Scientist: The target is a winged helix-turn-helix transcriptional regulator from an unclassified Mesorhizobium: MGISVAELRSAGARVKRIGTKAKEAARFVTAMANARRLLIMHLVLDRELPAEALREQLGLSSSALSQHMAKLRALGLVRVRRDRDNIVHYSCCNDSARKLLAMLDHAYESGPSKQNADLGIPD

The starting binder is this nanobody: QLQLVESGGGLVQAGGSMRLSCAASGTVYFPAMGWHRQAPGKQRELVAKIIYGVTYYDDSVKGRFTISRDNTKNTVYLQMNSLKVEDTAVYYCAAGESLFSPTIYWGQGTQVTVSS

Predicted complex (target, then binder):
């Protein structure tokens, strides 16, 4: 009971497509795998903020924010707009980032030992 | 100064419907907003939360309550249908209830009373 040539070719094409999608997913996860970048995405998802507001909220230098933004921009995760006063604004409307942040929030806040002491919620 | 103002509570018959509203004053945007409730003699419990447009519900209200928000405002709504006597509680609006937010902001609460 052997594998046909057509089955081998079909399997090879499927593996190649999966490899491409896996690389795309890995790039996305890599860009998001940083506490500062998660916070940046939290702040700019479905809204727009000026760079100074982000620096202040995150406690980042201009160079540090620029380095994080370069990584996010390379994947199209953030958009950059310069207004008429030459102020830089960042925003995001990426659906994968939205789903990832929501999933992480749910997974880490829903744990039995998290947040309950501060809210008075029983374990 | 940030304030969360709930409205829409009151008395309703079992099986009825009610809609709660909560507006955050000021210009600060909260990606996470939600509703908690506290019945007499019980601890405050999560009812529903919306974060980044994704909704979460307590099992006791799933299918009966719907949380939504105005994407252009810091306003969140709770549509409550098929109300039961056990839904009687003070309902509190919450903003910033998120892994990524250091502070949760609470409204003063609105009473919802469901009579049989």
């Amino acid at each position: 009971m052997g594998i046909s040539v057509a089955e081998l070719r079909s399997a090879g094409a499927r593996v190649k497509r999966i490899g491409t999608k896996a690389k795309e997913a890995a790039r996305f996860v890599t860009a998001m795998a940083n506490a500062r970048r998660l916070l940046i995405m939290h702040l700019v998802l479905d809204r727009e903020l000026p760079a100074e507001a982000l620096r202040e909220q995150l406690g980042l230098s201009s160079s540090a924010l620029s380095q994080h933004m370069a990584k996010l921009r390379a994947l199209g995760l953030v958009r950059v707009r310069r207004d008429r006063d030459n102020i830089v604004h960042y925003s995001c409307c990426n659906d994968s980032a939205r789903k990832l942040l929501a999933m992480l929030d749910h997974a880490y806040e829903s744990g039995p030992s998290k947040q309950n002491a501060d809210l008075g919620i029983p374990d | 100064q940030l304030q969360l103002v709930e409205s829409g509570g009151g008395l309703v018959q079992a099986g009825g419907s009610m809609r709660l509203s909560c507006a955050a004053s000021g210009t600060v945007y909260f990606p996470a907003m939600g509703w908690h409730r506290q019945a007499p003699g019980k601890q405050r419990e999560l009812v529903a939360k919306i974060i980044y447009g994704v909704t979460y519900y307590d099992d006791s209200v799933k299918g009966r309550f719907t949380i939504s928000r105005d994407n252009t405002k810091n306003t969140v709504y709770l549509q409550m249908n098929s109300l039961k006597v056990e839904d009687t509680a003070v309902y509190y609006c919450a903003a910033g209830e998120s892994l990524f937010s250091p502070t949760i902001y609470w409204g003063q609460g609105t009473q919802v009373t469901v009579s049989s």

Where do they meet?

Colleague: Mostly on target helices, around Leu38 to His42 and Arg98 to Tyr108, numbering each chain sequentially. The binder's CDR2 and CDR3 loops make most contacts, with some from CDR1. Every structure and outcome here is computed, and none is measured. Each variant builds on the best design so far, and only improvements are kept.

Scientist: Does Tyr29→Gln/Phe100→Glu leave the nanobody binding better or worse?

Colleague: Far worse, by prediction. Binder Tyr29 originally touches target Arg47, and Phe100 rests against target Leu38, Leu39, His42 and Leu101. The variant has no reliable placement. A charge probably suits those leucines poorly, though either substitution could contribute.

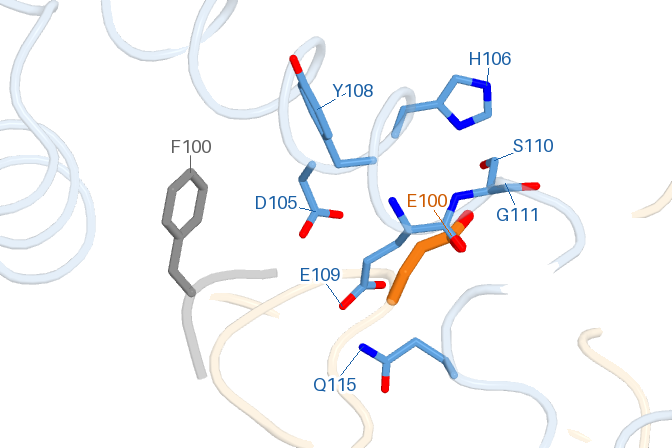
Phe100→Glu overlaid on the earlier pose, with the old side chain gray, the new orange, and target residues including Asp105 and Tyr108 blue. These views use one predicted model apiece and draw its polar contacts as dashes; the description keeps to bonds found in a majority of the models.

Scientist: Would Tyr56→Phe/Pro102→Asn outcompete the starting design?

Colleague: Yes, it is predicted to, and both substitutions carry forward. Binder residue 56 trades a hydrogen bond to target Ala102's backbone for packing against that residue, and still touches target His106. Binder residue 102 makes no lasting contact either way. The pose shifts, and neither substitution can take sole credit.

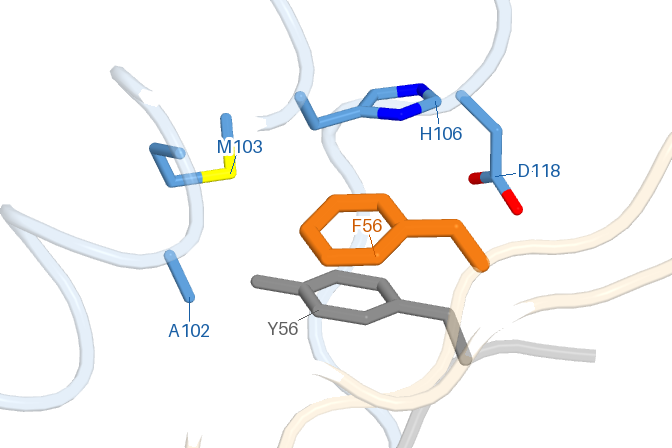
Tyr56→Phe beside target Ala102, Met103 and His106.

Scientist: Does Phe30→Leu/Ile51→Val make the association less stable?

Colleague: No, the modelled association becomes more stable, so both are kept. The smaller Val51 holds target Ala102 and Asp105 but releases His106, while residue 30 stays off the interface. Binder Tyr29 and Pro31 gain contacts with target Arg47 and His42 respectively, so the loops may settle better.

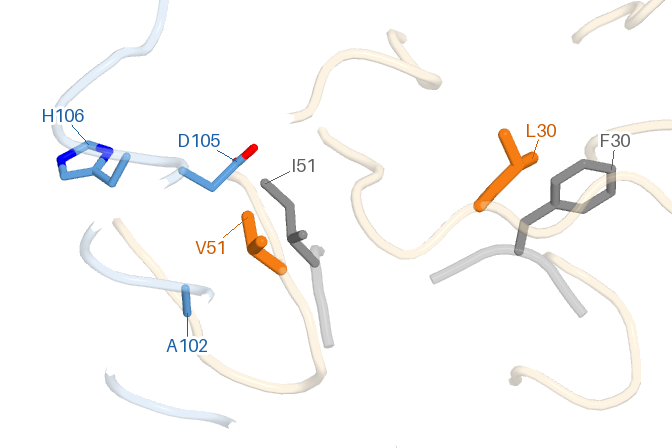
Ile51→Val and Phe30→Leu with target Ala102, Asp105 and His106.

Scientist: If the best design so far acquires Lys49→Arg/Tyr52→Gln, which way does binding move?

Colleague: Downward, in the prediction. Tyr52 hydrogen-bonds to target His42 and lies against Leu45, Leu101 and Ala102, whereas glutamine keeps only Leu45. Arg49 moves a salt bridge from target Glu109 to Asp105. Losing the aromatic ring is a plausible cost.

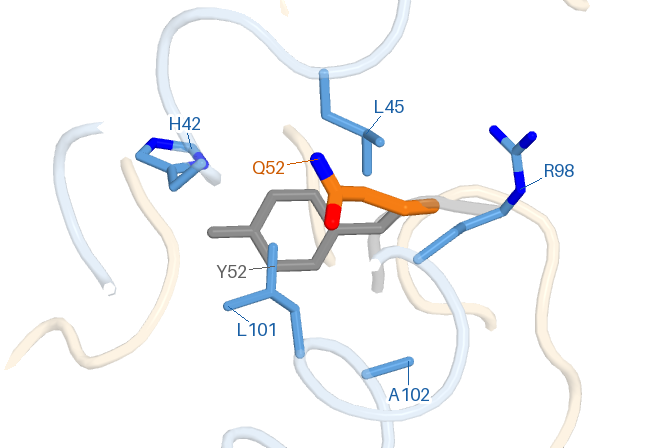
Tyr52→Gln among target His42, Leu45 and Leu101.

Scientist: Does the Ile104→Val variant lose affinity?

Colleague: No, predicted affinity is about the same. Neither side chain steadily touches the target, and the binder keeps Ile104.

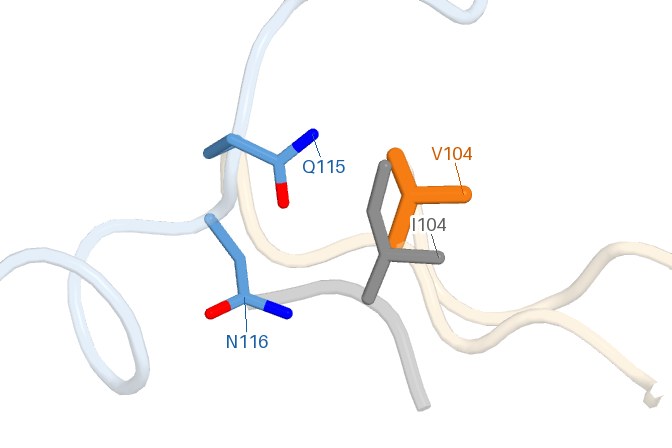
Ile104→Val with target Gln115 and Asn116.

Scientist: Tell me whether Val51→Tyr/Phe56→Arg binds better or worse.

Colleague: Worse, as modelled. Tyr51 gains a hydrogen bond to target His42. Arg56 bonds with target His106 and Glu109 but gives up packing against Ala102 and Met103. The pose shifts and binder Lys49 loses target His106, so the new polar contacts may displace more useful ones.

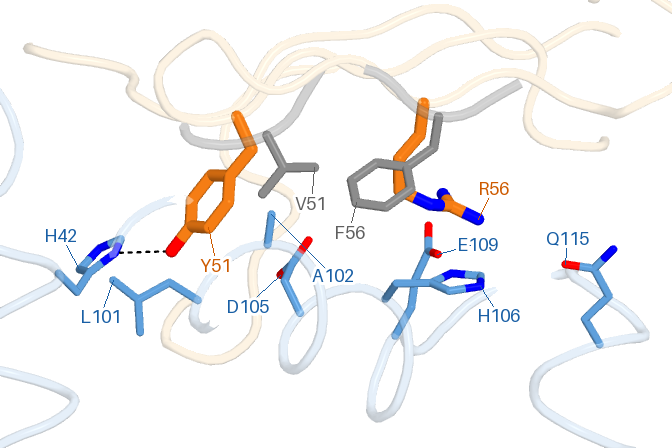
Val51→Tyr and Phe56→Arg with target His42, His106 and Glu109.

Scientist: Would Phe56→Tyr/Ile104→Pro outcompete the best design so far?

Colleague: No, it is expected to lose. Tyr56 adds hydrogen bonds to the backbone of target Ala102 and Met103, but binder Leu99 loses target Leu104. Pro104 has no steady contact, though proline could reshape CDR3.

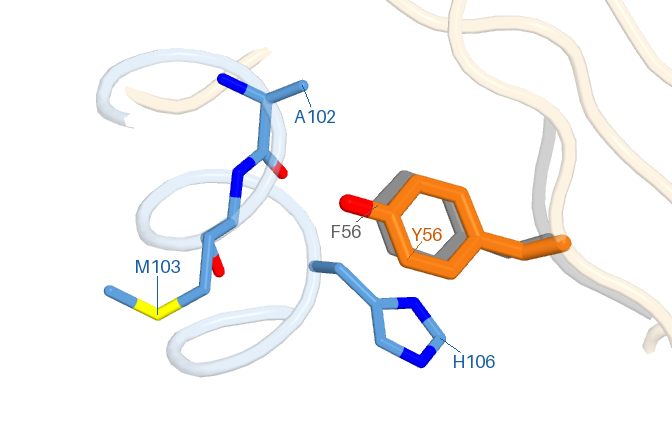
Phe56→Tyr beside target Ala102, Met103 and His106.

Scientist: Does Phe100→Met destabilize the association?

Colleague: Yes, it is predicted to be less stable. Methionine retains target His42 and reaches Leu43, but leaves Leu38 and Leu39. Binder Leu99 also loses target Asp105 and Tyr108. A broad ring apparently covers this patch better than a flexible chain.

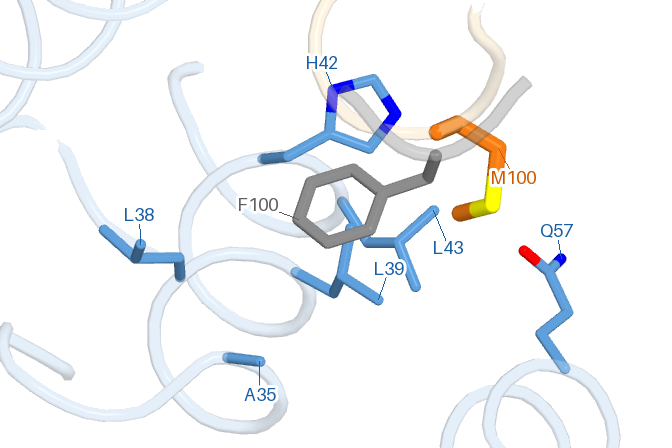
Phe100→Met among target Leu38, Leu39, His42 and Leu43.

Scientist: Where would binding move with Val51→Arg/Tyr52→Ser?

Colleague: Sharply downward, by prediction, with no dependable pose. Serine probably cannot replace tyrosine against target Leu45 and Leu101, and arginine may crowd valine's place beside target Ala102.

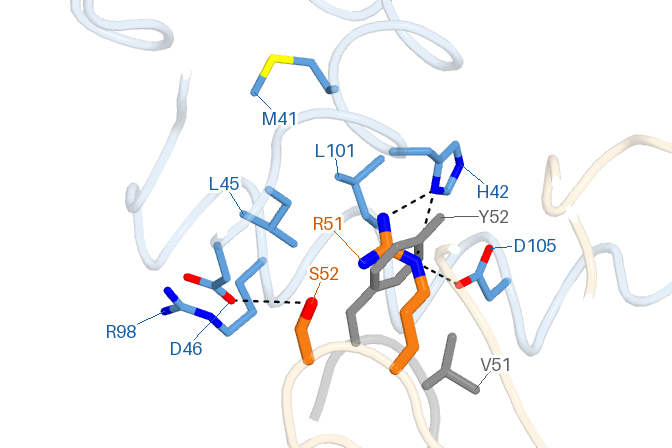
Tyr52→Ser and Val51→Arg with target His42, Leu45, Leu101 and Asp105.

Scientist: Does Tyr29→Trp/Phe56→Thr lose affinity?

Colleague: Yes, the predicted loss is large. Trp29 preserves tyrosine's contacts with target His42 and Arg47, while Thr56 no longer holds target Ala102, Met103 or His106. That points toward the missing ring at 56, without isolating it.

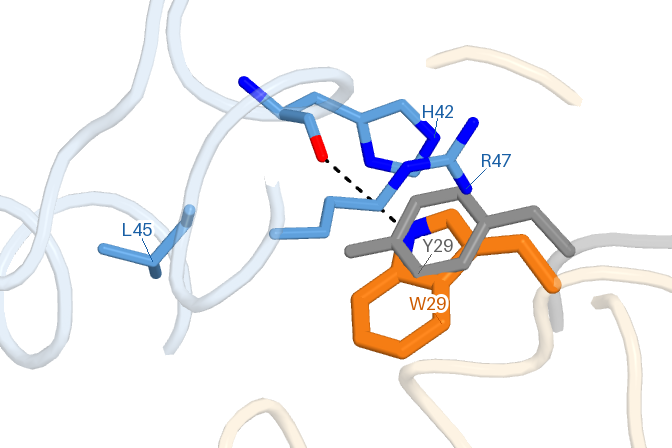
Tyr29→Trp near target His42, Leu45 and Arg47.

Scientist: Is binding better or worse with Tyr52→Lys/Leu99→Tyr?

Colleague: Far worse, as computed. Lys52 touches target Leu45 and Arg98 but lacks the hydrogen bond to His42. Tyr99 abandons target Leu104 and Tyr108 for His42 and Leu101, and loses its backbone bond to Asp105. The pose shifts, with both loops seemingly losing their fit.

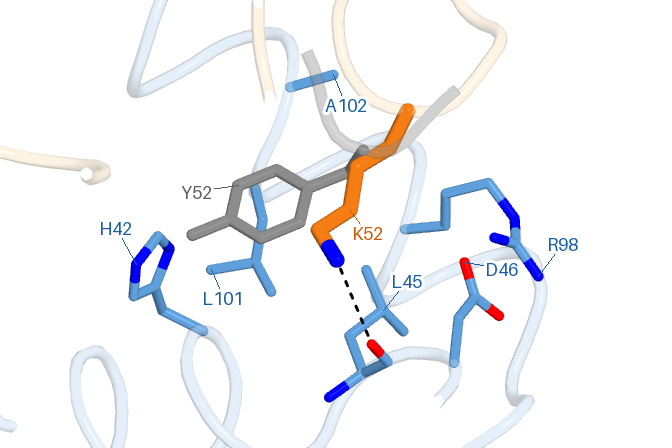
Tyr52→Lys among target His42, Leu45 and Arg98.

Scientist: Would Phe56→Tyr alone outcompete the best design so far?

Colleague: Plausibly not; the predictions look evenly matched, so Phe56 stays. Both rings contact target Ala102 and His106, and tyrosine's hydrogen bonds to the target backbone bring no clear gain. This suggests that binder Pro104 was the liability in the earlier pairing.

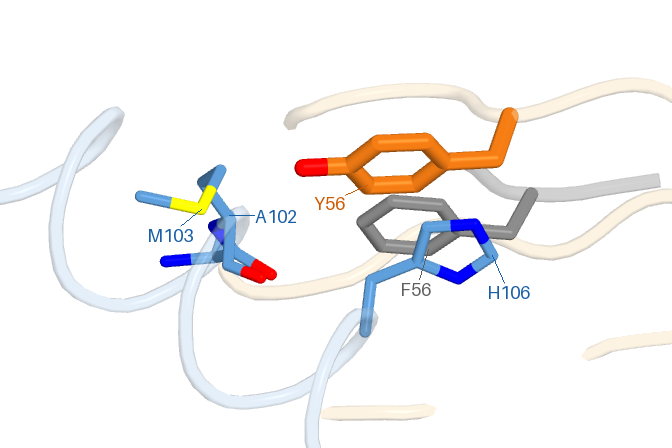
Phe56→Tyr with target Ala102, Met103 and His106.

Scientist: Does Ser98→Pro/Leu99→Thr make the association less stable?

Colleague: Yes, modelled stability falls. Proline presses against target His42 and Asp105, which serine only grazes. Thr99 adds a hydrogen bond to target Asp105 but surrenders Leu104 and Tyr108. The additions apparently fail to repay leucine's hydrophobic packing.

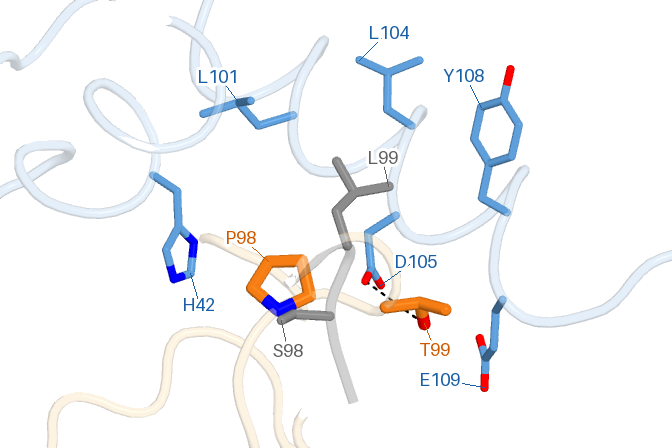
Leu99→Thr and Ser98→Pro with target Leu104, Asp105 and Tyr108.

Scientist: Suppose the binder acquires Phe100→Ile. Which way does binding go?

Colleague: Downward, the prediction says. Isoleucine keeps target His42 but misses Leu38 and Leu39, and binder Leu99 loses contacts as the pose shifts. As with methionine, being hydrophobic seems insufficient.

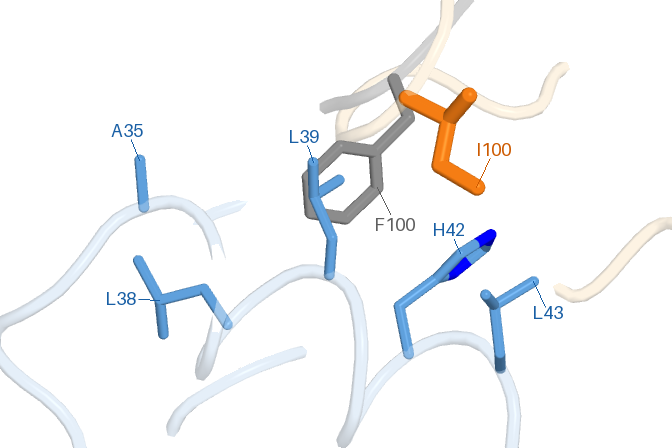
Phe100→Ile among target Leu38, Leu39 and His42.

Scientist: Does Ser98→Asp cost affinity?

Colleague: Yes, predicted affinity drops. Both side chains merely brush target His42 and Asp105, but the pose shifts and binder Leu99 loses its backbone bond to that aspartate. Repulsion between the two acids is a plausible cause.

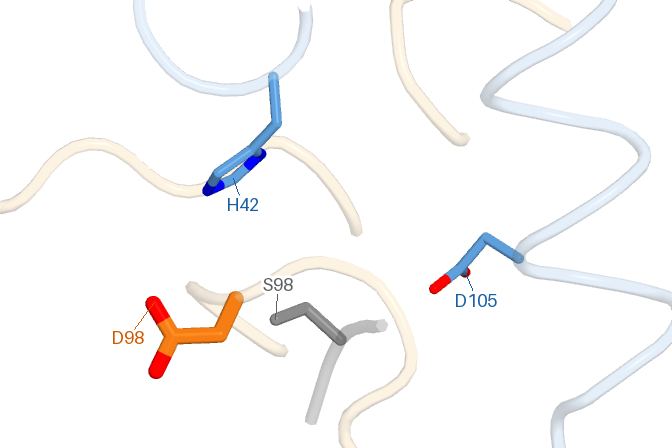
Ser98→Asp near target His42 and Asp105.

Scientist: Does Phe56→Tyr/Ser98→Glu leave binding better or worse?

Colleague: Worse, by prediction. Tyr56 hydrogen-bonds to target Ala102's backbone, Glu98 only skims target His42 and Asp105, and binder Leu99 loses target Tyr108. Since Tyr56 alone is neutral, an acid at binder position 98 again looks responsible.

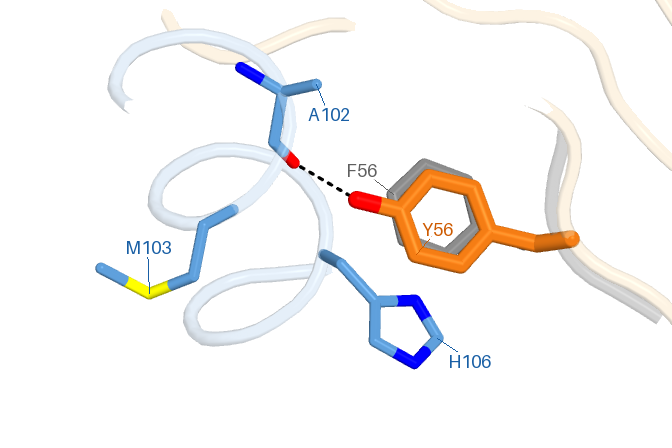
Phe56→Tyr alongside target Ala102, Met103 and His106.

Scientist: Would Ala32→Ser outcompete the best design so far?

Colleague: Yes, it is predicted to, and it carries forward. Alanine has no steady contact, and serine only just reaches target Asp105. The pose shifts, and binder Ser98 takes over the backbone hydrogen bond to that aspartate from binder Leu99. The benefit may be indirect; the contacts don't settle it.

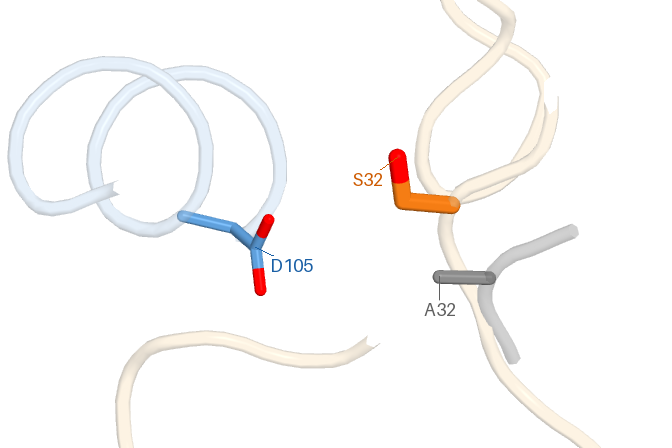
Ala32→Ser near target Asp105.

Scientist: Does Val28→Phe/Phe56→Tyr destabilize the association?

Colleague: Yes, computed stability declines. Residue 28 makes no steady contact either way, and Tyr56 again bonds to the target backbone. The pose shifts, separating binder Ser98 from target Asp105. Phe28 might disturb CDR1, but Tyr56's neutral result predates Ser32, so the cause is uncertain.

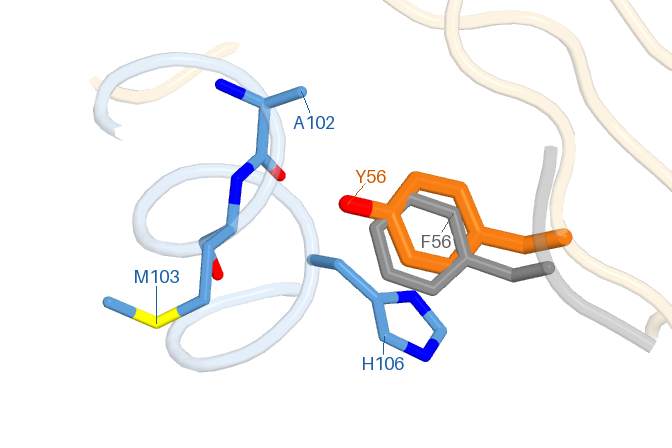
Phe56→Tyr next to target Ala102, Met103 and His106.

Scientist: Which design is best overall?

Colleague: The one carrying Phe30→Leu/Ala32→Ser/Ile51→Val/Tyr56→Phe/Pro102→Asn: QLQLVESGGGLVQAGGSMRLSCAASGTVYLPSMGWHRQAPGKQRELVAKIVYGVTFYDDSVKGRFTISRDNTKNTVYLQMNSLKVEDTAVYYCAAGESLFSNTIYWGQGTQVTVSS

It is predicted to bind far better than the start, with moderate confidence in the interface.

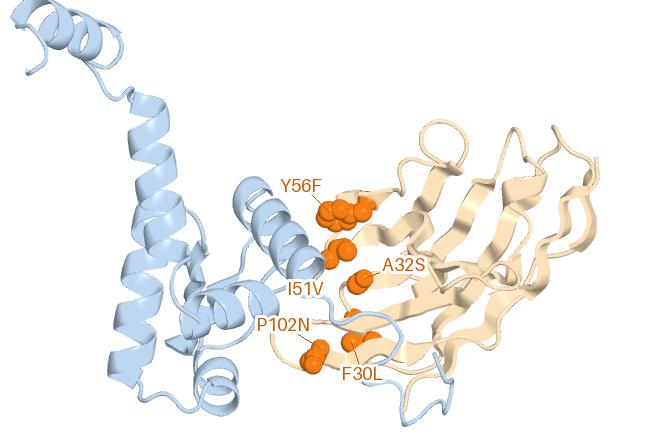
The final complex, with the target pale blue, the binder pale orange and the changed side chains as orange spheres.

Scientist: So what does this target want from a binder?

Colleague: The predictions favor well-shaped hydrophobic packing along its helices. In CDR3, that means Phe100 against target Leu38, Leu39 and His42, and Leu99 against target Leu104 and Tyr108. In CDR2, it means Tyr52, which covers target Leu45 and Leu101 while hydrogen-bonding to His42, and phenylalanine or tyrosine at 56 against target Ala102 and His106.

Around those, they favor a compact valine at binder position 51, serines at 32 and 98 near target Asp105, and binder Lys49 paired with target Glu109. They disfavor acids at binder position 98 and non-aromatic replacements at 100. Variants that remove the rings at 52 or 56, enlarge 51 or replace Leu99 also fare poorly, though always alongside a second substitution. Here, extra hydrogen bonds are not predicted to make up for lost packing.